# Designing a minibinder for an Enterovirga ketosteroid isomerase-like protein

An arginine on one of the target's helices sat in the middle of this site, contacted by both helices of a 63-residue minibinder and by the loop between them. The target was a ketosteroid isomerase-like protein from Enterovirga. All structures and outcomes were computed, and none was confirmed by experiment.

Target sequence: MVTKSEVEALLRAAYAARQRGDLDEVMGFFGEGAHFSVSGSAAASPVPTVASGSAAICEVLRRLVSAFEFKEATIVSLVVDGAEAAVHWHVHVRSLATGEEAETDILDMLRIEDGRIVSLRQFADTALINRLLGR

Starting binder: MTEKEALEELKKAVKKVRDLFLGYDANDPEHQKKEKELSKEHDEAMELVKKLREKLEEFKKEN

A model of the two together, with the target as the first chain:
Amino acid sequence: MVTKSEVEALLRAAYAARQRGDLDEVMGFFGEGAHFSVSGSAAASPVPTVASGSAAICEVLRRLVSAFEFKEATIVSLVVDGAEAAVHWHVHVRSLATGEEAETDILDMLRIEDGRIVSLRQFADTALINRLLGR
Amino acid sequence: MTEKEALEELKKAVKKVRDLFLGYDANDPEHQKKEKELSKEHDEAMELVKKLREKLEEFKKEN
Repeated sequence: MVTKSEVEALLRAAYAARQRGDLDEVMGFFGEGAHFSVSGSAAASPVPTVASGSAAICEVLRRLVSAFEFKEATIVSLVVDGAEAAVHWHVHVRSLATGEEAETDILDMLRIEDGRIVSLRQFADTALINRLLGR
Repeated sequence: MTEKEALEELKKAVKKVRDLFLGYDANDPEHQKKEKELSKEHDEAMELVKKLREKLEEFKKEN
């Protein structure tokens, strides 16, 4: 299995790819049957149910990348414990639909298996996301 | 096209992006069946927003 240091390096690379919006590179970090969600109620969350499998995750992430640009993104804290990881990051986000910008924090809870992300549960400010979409 | 007309079209395009974004459910079998169509609608709405925002920036440069 991968070491803690290897998991940290993998995650830093994945988040750099996410900041650039390089969807092909980002998808290379996900396992084939992975799960991705953004926590929140169905009325507020941009991913109100879990996206399961590479195709579904790719389309959700493609929409996120197409609608939101991360002008800056900094990992504030990265914790790895076995196959589990938590990434707290601070982002400067611009909505490409409205042109509105904001800074916010995101917490991702991840599970890593065989050097791939198999689960990513994201906690973000969904009220801010809705406002950035002009709601 | 006037600046006011571009602003109104931009409002409509932004609303369409918002509706498509929040209405998409990757786990809904009906959305999975229409994935290509829904993806195309999203991309077209975002492209229209981009073009309208660029046009509005040109109005600002002209003073």

Each variant was built on, and compared with, the best design so far, called the baseline.

## The hydrophobic patch under helix 1

When Leu22Lys was introduced into binder helix 1, the predicted complex was far weaker. Leucine had rested against target Pro46, Leu133 and Arg135, whereas the variant had no reliable pose. A positive charge probably suited neither the nonpolar surface nor the arginine.

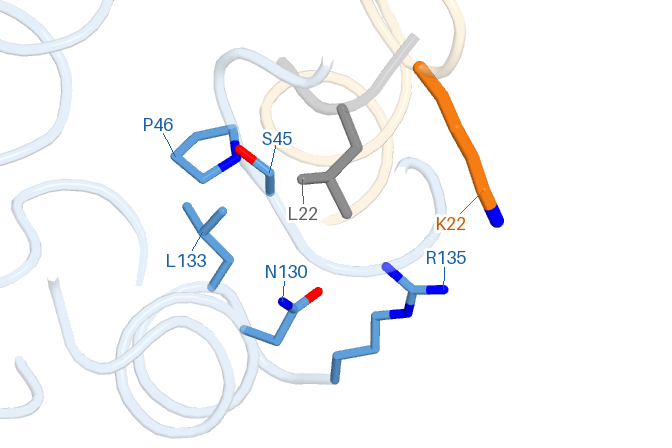
Leu22Lys laid onto the earlier pose, with the old side chain gray, the new one orange and target residues, including Pro46, Leu133 and Arg135, blue. These views use one predicted model apiece and draw its polar contacts as dashes; the text follows the consensus of the predictions, so the two can differ.

The binder was altered by Phe21Tyr, and its predicted grip loosened. Phenylalanine had nestled among target Arg63, Leu64, Ala67, Phe68 and Leu133. The variant could not be placed with confidence, but burying a hydroxyl in this largely oily pocket may have been costly.

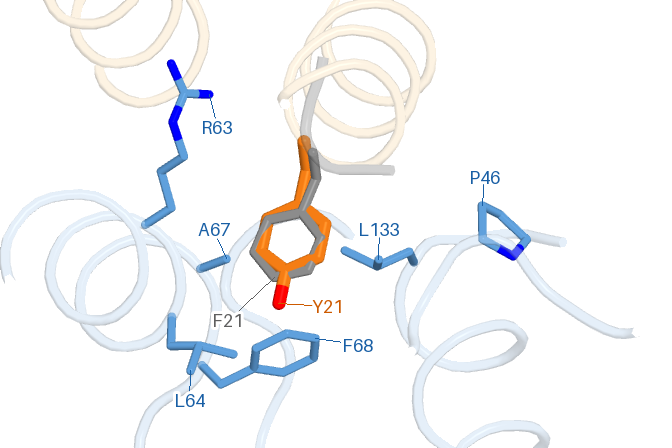
Phe21Tyr among target Arg63, Leu64, Ala67, Phe68 and Leu133.

## Helix 2 and the target's paired arginines

Predicted binding after His42Lys, in binder helix 2, deteriorated sharply. Histidine had lain against target Arg63 and hydrogen-bonded to Ser66. No dependable arrangement emerged with lysine, whose charge may have been repelled by the arginine.

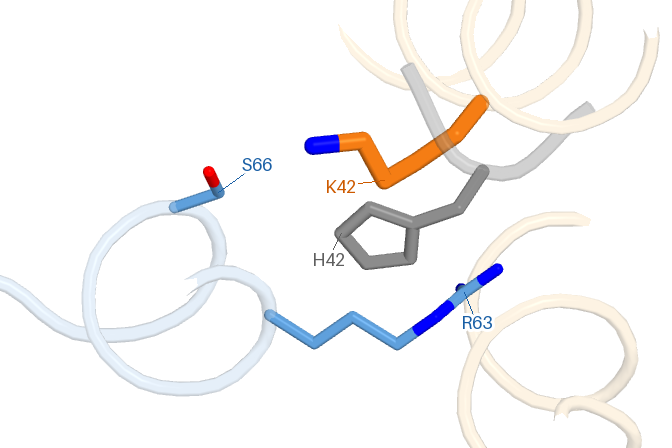
His42Lys beside target Arg63 and Ser66.

With Leu38Trp, one turn earlier, the modelled complex was weaker. The leucine's backbone had hydrogen-bonded to target Arg63. The variant's placement was uncertain, so crowding by the bulky indole was only a possible explanation.

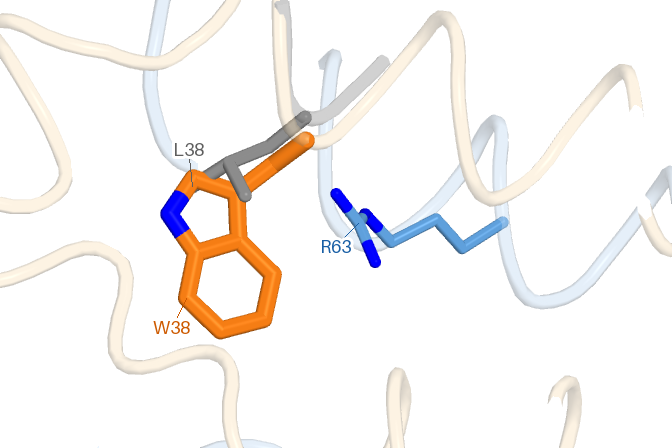
Leu38Trp beside target Arg63.

The binder was changed by Asp43Glu, which loosened its predicted hold. Aspartate had formed a salt bridge with target Arg62, and the variant lacked a trustworthy pose. Since the charge was preserved, side-chain length seemed to matter.

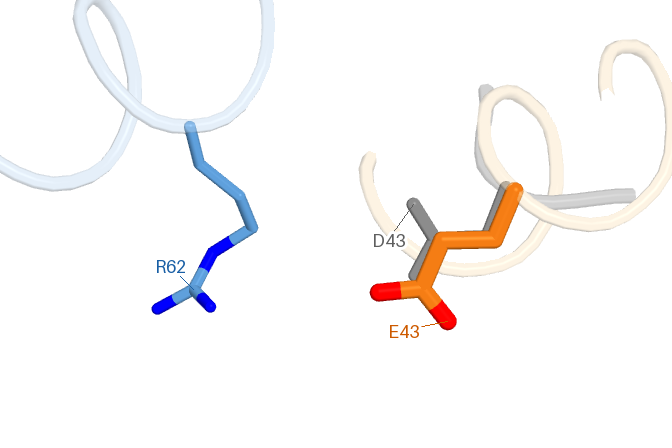
Asp43Glu beside target Arg62.

Computed binding after His42Asp fell steeply. The histidine's contacts with target Arg63 and Ser66 gave way to a poorly defined complex. Both charges had now fared badly here, suggesting that the loss of a ring mattered more than the sign of the charge.

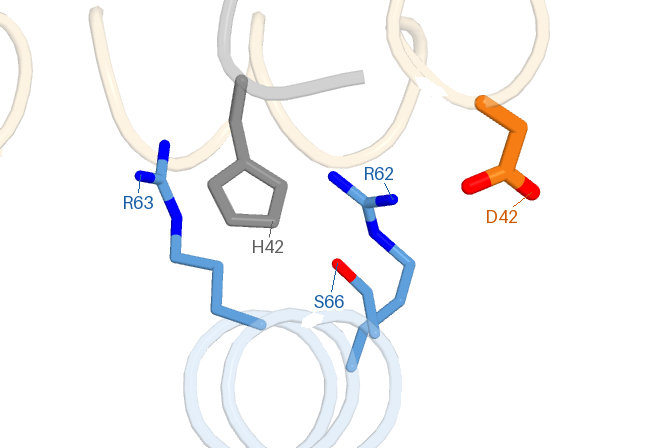
His42Asp laid onto the earlier pose, with target Arg62, Arg63 and Ser66.

When His42Phe was introduced, the predicted complex was far tighter, and this variant became the baseline. Phenylalanine still lay against target Arg63 but gave up the hydrogen bond to Ser66. Elsewhere, the backbone of binder Leu20 gained a hydrogen bond to target Arg63, while binder Ser39 lost one to target Arg62. Aromatic faces pair well with arginine, which could explain all three results at this position.

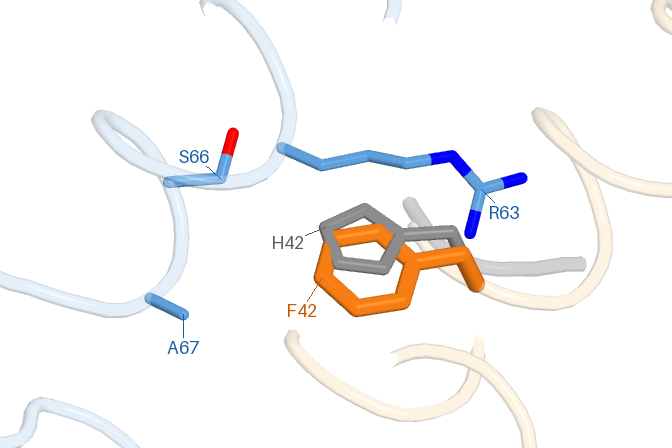
His42Phe with target Arg63, Ser66 and Ala67.

## The target's tail and Ala97 loop

Arg18Val altered binder helix 1 and greatly loosened the predicted grip. Arginine had hydrogen-bonded to the backbone of target Leu133 and Gly134. Valine still touched target Leu133 and Arg135, but its short, nonpolar side chain could not make those bonds. New hydrogen bonds elsewhere apparently did not compensate.

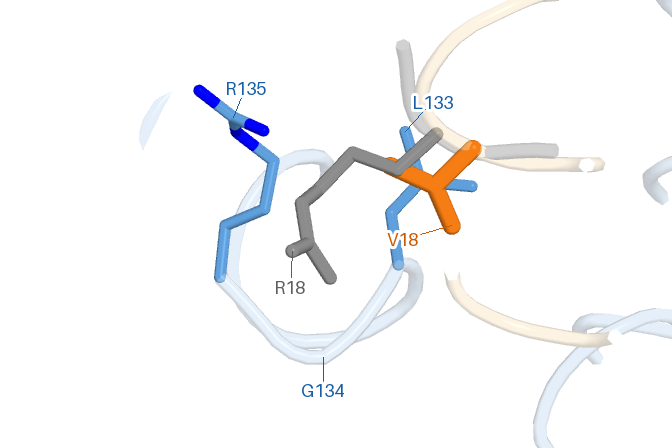
Arg18Val with target Leu133, Gly134 and Arg135.

Modelled binding after Val14Phe and Leu22Phe together deteriorated greatly. Binder Val14 had only grazed target Ala97, Thr98 and Leu133, while Leu22 had leaned on that same leucine. The variant had no convincing pose. The rings may have been too large, but neither mutation could be blamed individually.

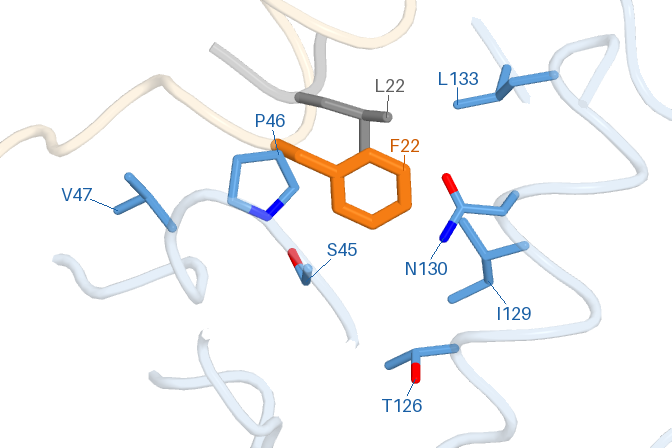
Leu22Phe with target Pro46, Val47, Ile129 and Leu133.

When Val17Ile and Arg53His were combined, the computed complex was far weaker. Binder Val17 had brushed target Ala97, and binder Arg53 had hydrogen-bonded to the backbone of target Thr98. The variant sat differently, with isoleucine against target Phe123 and histidine bonded to target Ser77 and touching Val79 and Ala86. This shift obscured each mutation's contribution.

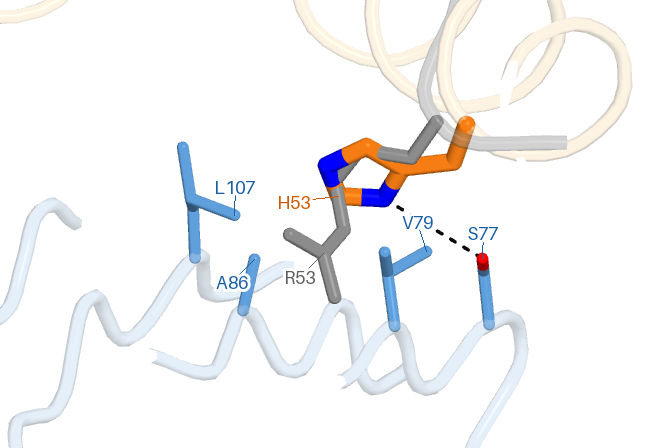
Arg53His, with the old binder laid onto the new pose, near target Ser77, Val79 and Ala86.

## Around target Arg63

The binder was altered by Leu38Ile, and its expected grip became much looser. The backbone hydrogen bond to target Arg63 disappeared, leaving only a glancing contact. Isoleucine branches close to the backbone and may have disturbed the local helix geometry. Together with the tryptophan result, this pointed to a preference for leucine's shape.

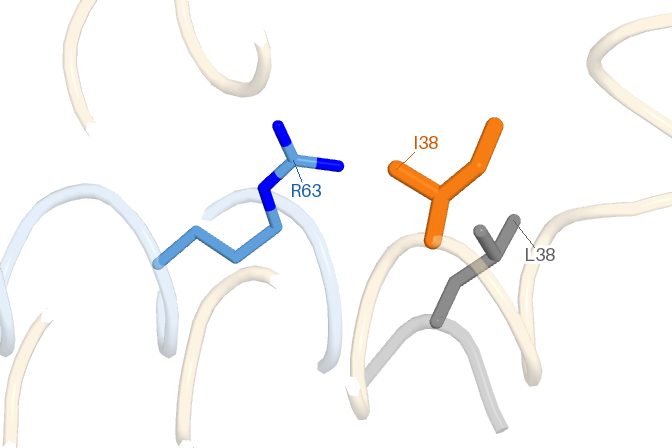
Leu38Ile beside target Arg63.

Predicted binding after Tyr24Trp, in the binder's loop, worsened greatly. Tryptophan kept the tyrosine's contacts with target Glu59 and Arg63 and added Pro48 and Val60. However, binder Ala26 lost contact with target Ala51, and binder Leu38 lost its backbone bond to target Arg63. The larger ring seemed to gain its contacts at the expense of its neighbours.

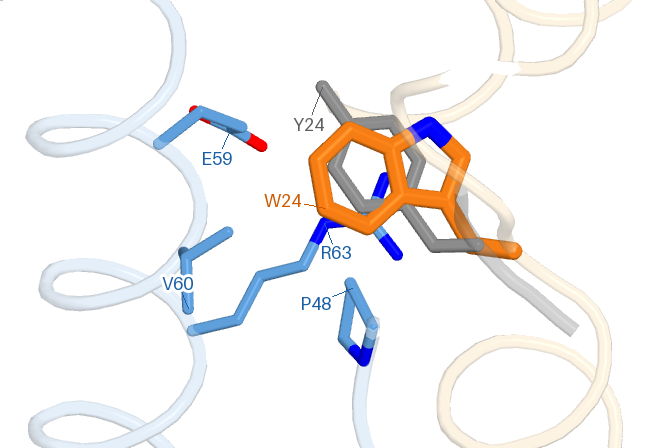
Tyr24Trp with target Pro48, Glu59, Val60 and Arg63.

## The rim of the interface

With Arg18Lys, the modelled complex was tighter, and the mutation joined Phe42 in the baseline. Lysine hydrogen-bonded to the backbone of target Asn130 and Gly134, where arginine had used Leu133 and Gly134, and the close approach to positively charged target Arg135 disappeared. Binder Asn27 also gained a bond to the backbone of target Ser52. Unlike valine, lysine preserved a long hydrogen-bond donor, probably with less repulsion than arginine.

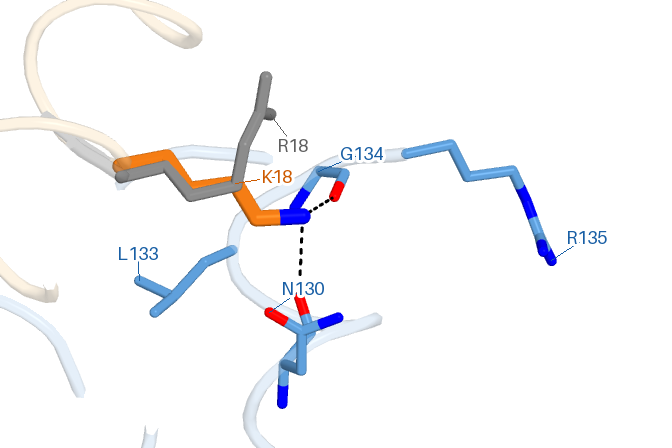
Arg18Lys with target Asn130, Leu133, Gly134 and Arg135.

The binder's loop was altered by Asn27His, which loosened the predicted hold. Asparagine had hydrogen-bonded to the backbone of target strand residues Val50 and Ser52, whereas histidine scarcely reached Val50. Binder Lys18 and Ala26 also lost contacts, with target Asn130 and Ala56 respectively. The compact amide probably matched the strand better than a ring could.

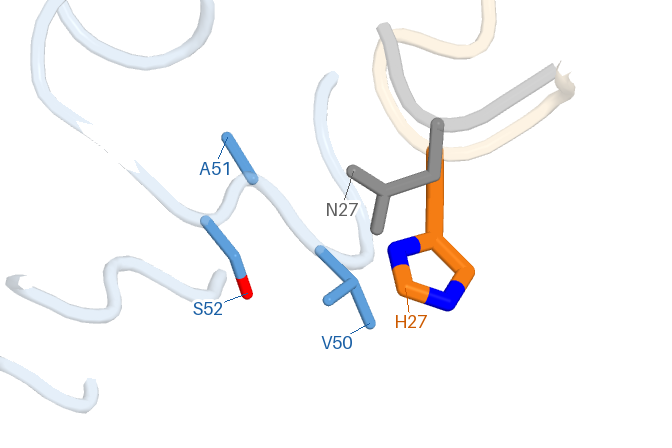
Asn27His with target Val50, Ala51 and Ser52.

Computed binding after Glu35Asn and Asp43Glu, both in binder helix 2, deteriorated. Asn35 still touched target Glu59 and removed a pairing of like charges. Glu43, however, traded the salt bridge with target Arg62 for a hydrogen bond to Ser66, and binder Leu20 and Leu38 lost their backbone bonds to target Arg63. Asp43Glu, unfavorable alone in the starting design, was the likelier cause, while Glu35Asn was never tested separately.

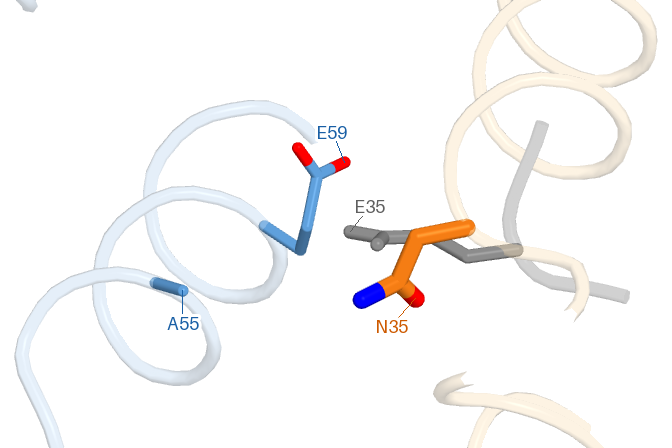
Glu35Asn with target Ala55 and Glu59.

When Leu10His in helix 1 and Val49Ala in helix 2 were introduced, the predicted complex was tighter, and both were kept. Binder Leu10 had made no consistent contact, but histidine hydrogen-bonded to the backbone of target Ala97, which binder Ala49 touched as valine had. Binder Val14, Met46 and Lys50 gained contacts with target Thr98, Ala97 and Leu96 respectively, although binder Arg53 lost its bond to Thr98. The smaller alanine may have let this target loop settle closer, but the two mutations' effects could not be separated.

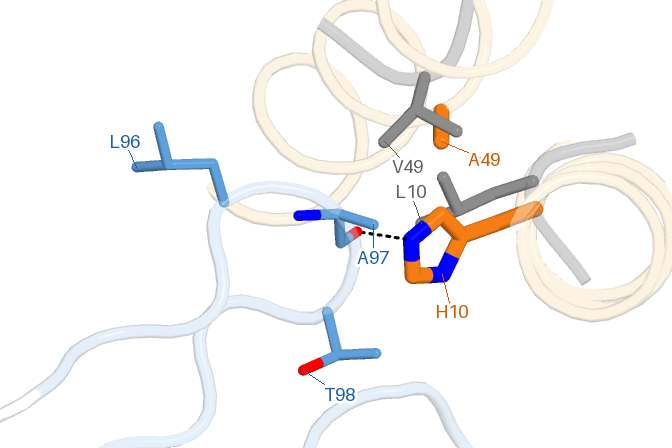
Val49Ala and Leu10His with target Leu96, Ala97 and Thr98.

## The whole interface

The best design carried Leu10His, Arg18Lys, His42Phe and Val49Ala. It was predicted to bind far better than the starting binder, with a confidently modelled interface.

Final binder: MTEKEALEEHKKAVKKVKDLFLGYDANDPEHQKKEKELSKEFDEAMELAKKLREKLEEFKKEN

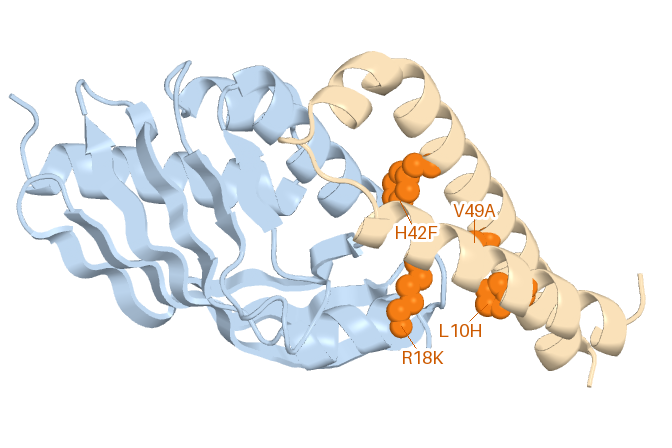
The final complex, with the target pale blue, the binder pale orange and the side chains that differ from the start as orange spheres.

The predictions favored a binder that surrounded target Arg63 with the aromatic side chains of Phe21, Tyr24 and Phe42 and with backbone hydrogen bonds from Leu20 and Leu38. Beside this core, they favored leucine at binder position 22 for the nonpolar patch and aspartate at 43 for target Arg62. At the rim, they preferred polar side chains able to reach the target's backbone: Lys18, Asn27 and, tested only together with the small Ala49, His10.

The changes to avoid, on these predictions, were a charge at binder position 42, lysine at 22, a hydroxyl at 21, a short nonpolar residue at 18 and tryptophan at 24 or 38. Even modest swaps such as Leu38Ile, Asp43Glu and Asn27His weakened predicted binding, suggesting that this site needed the matching shape and reach as well as the matching chemistry.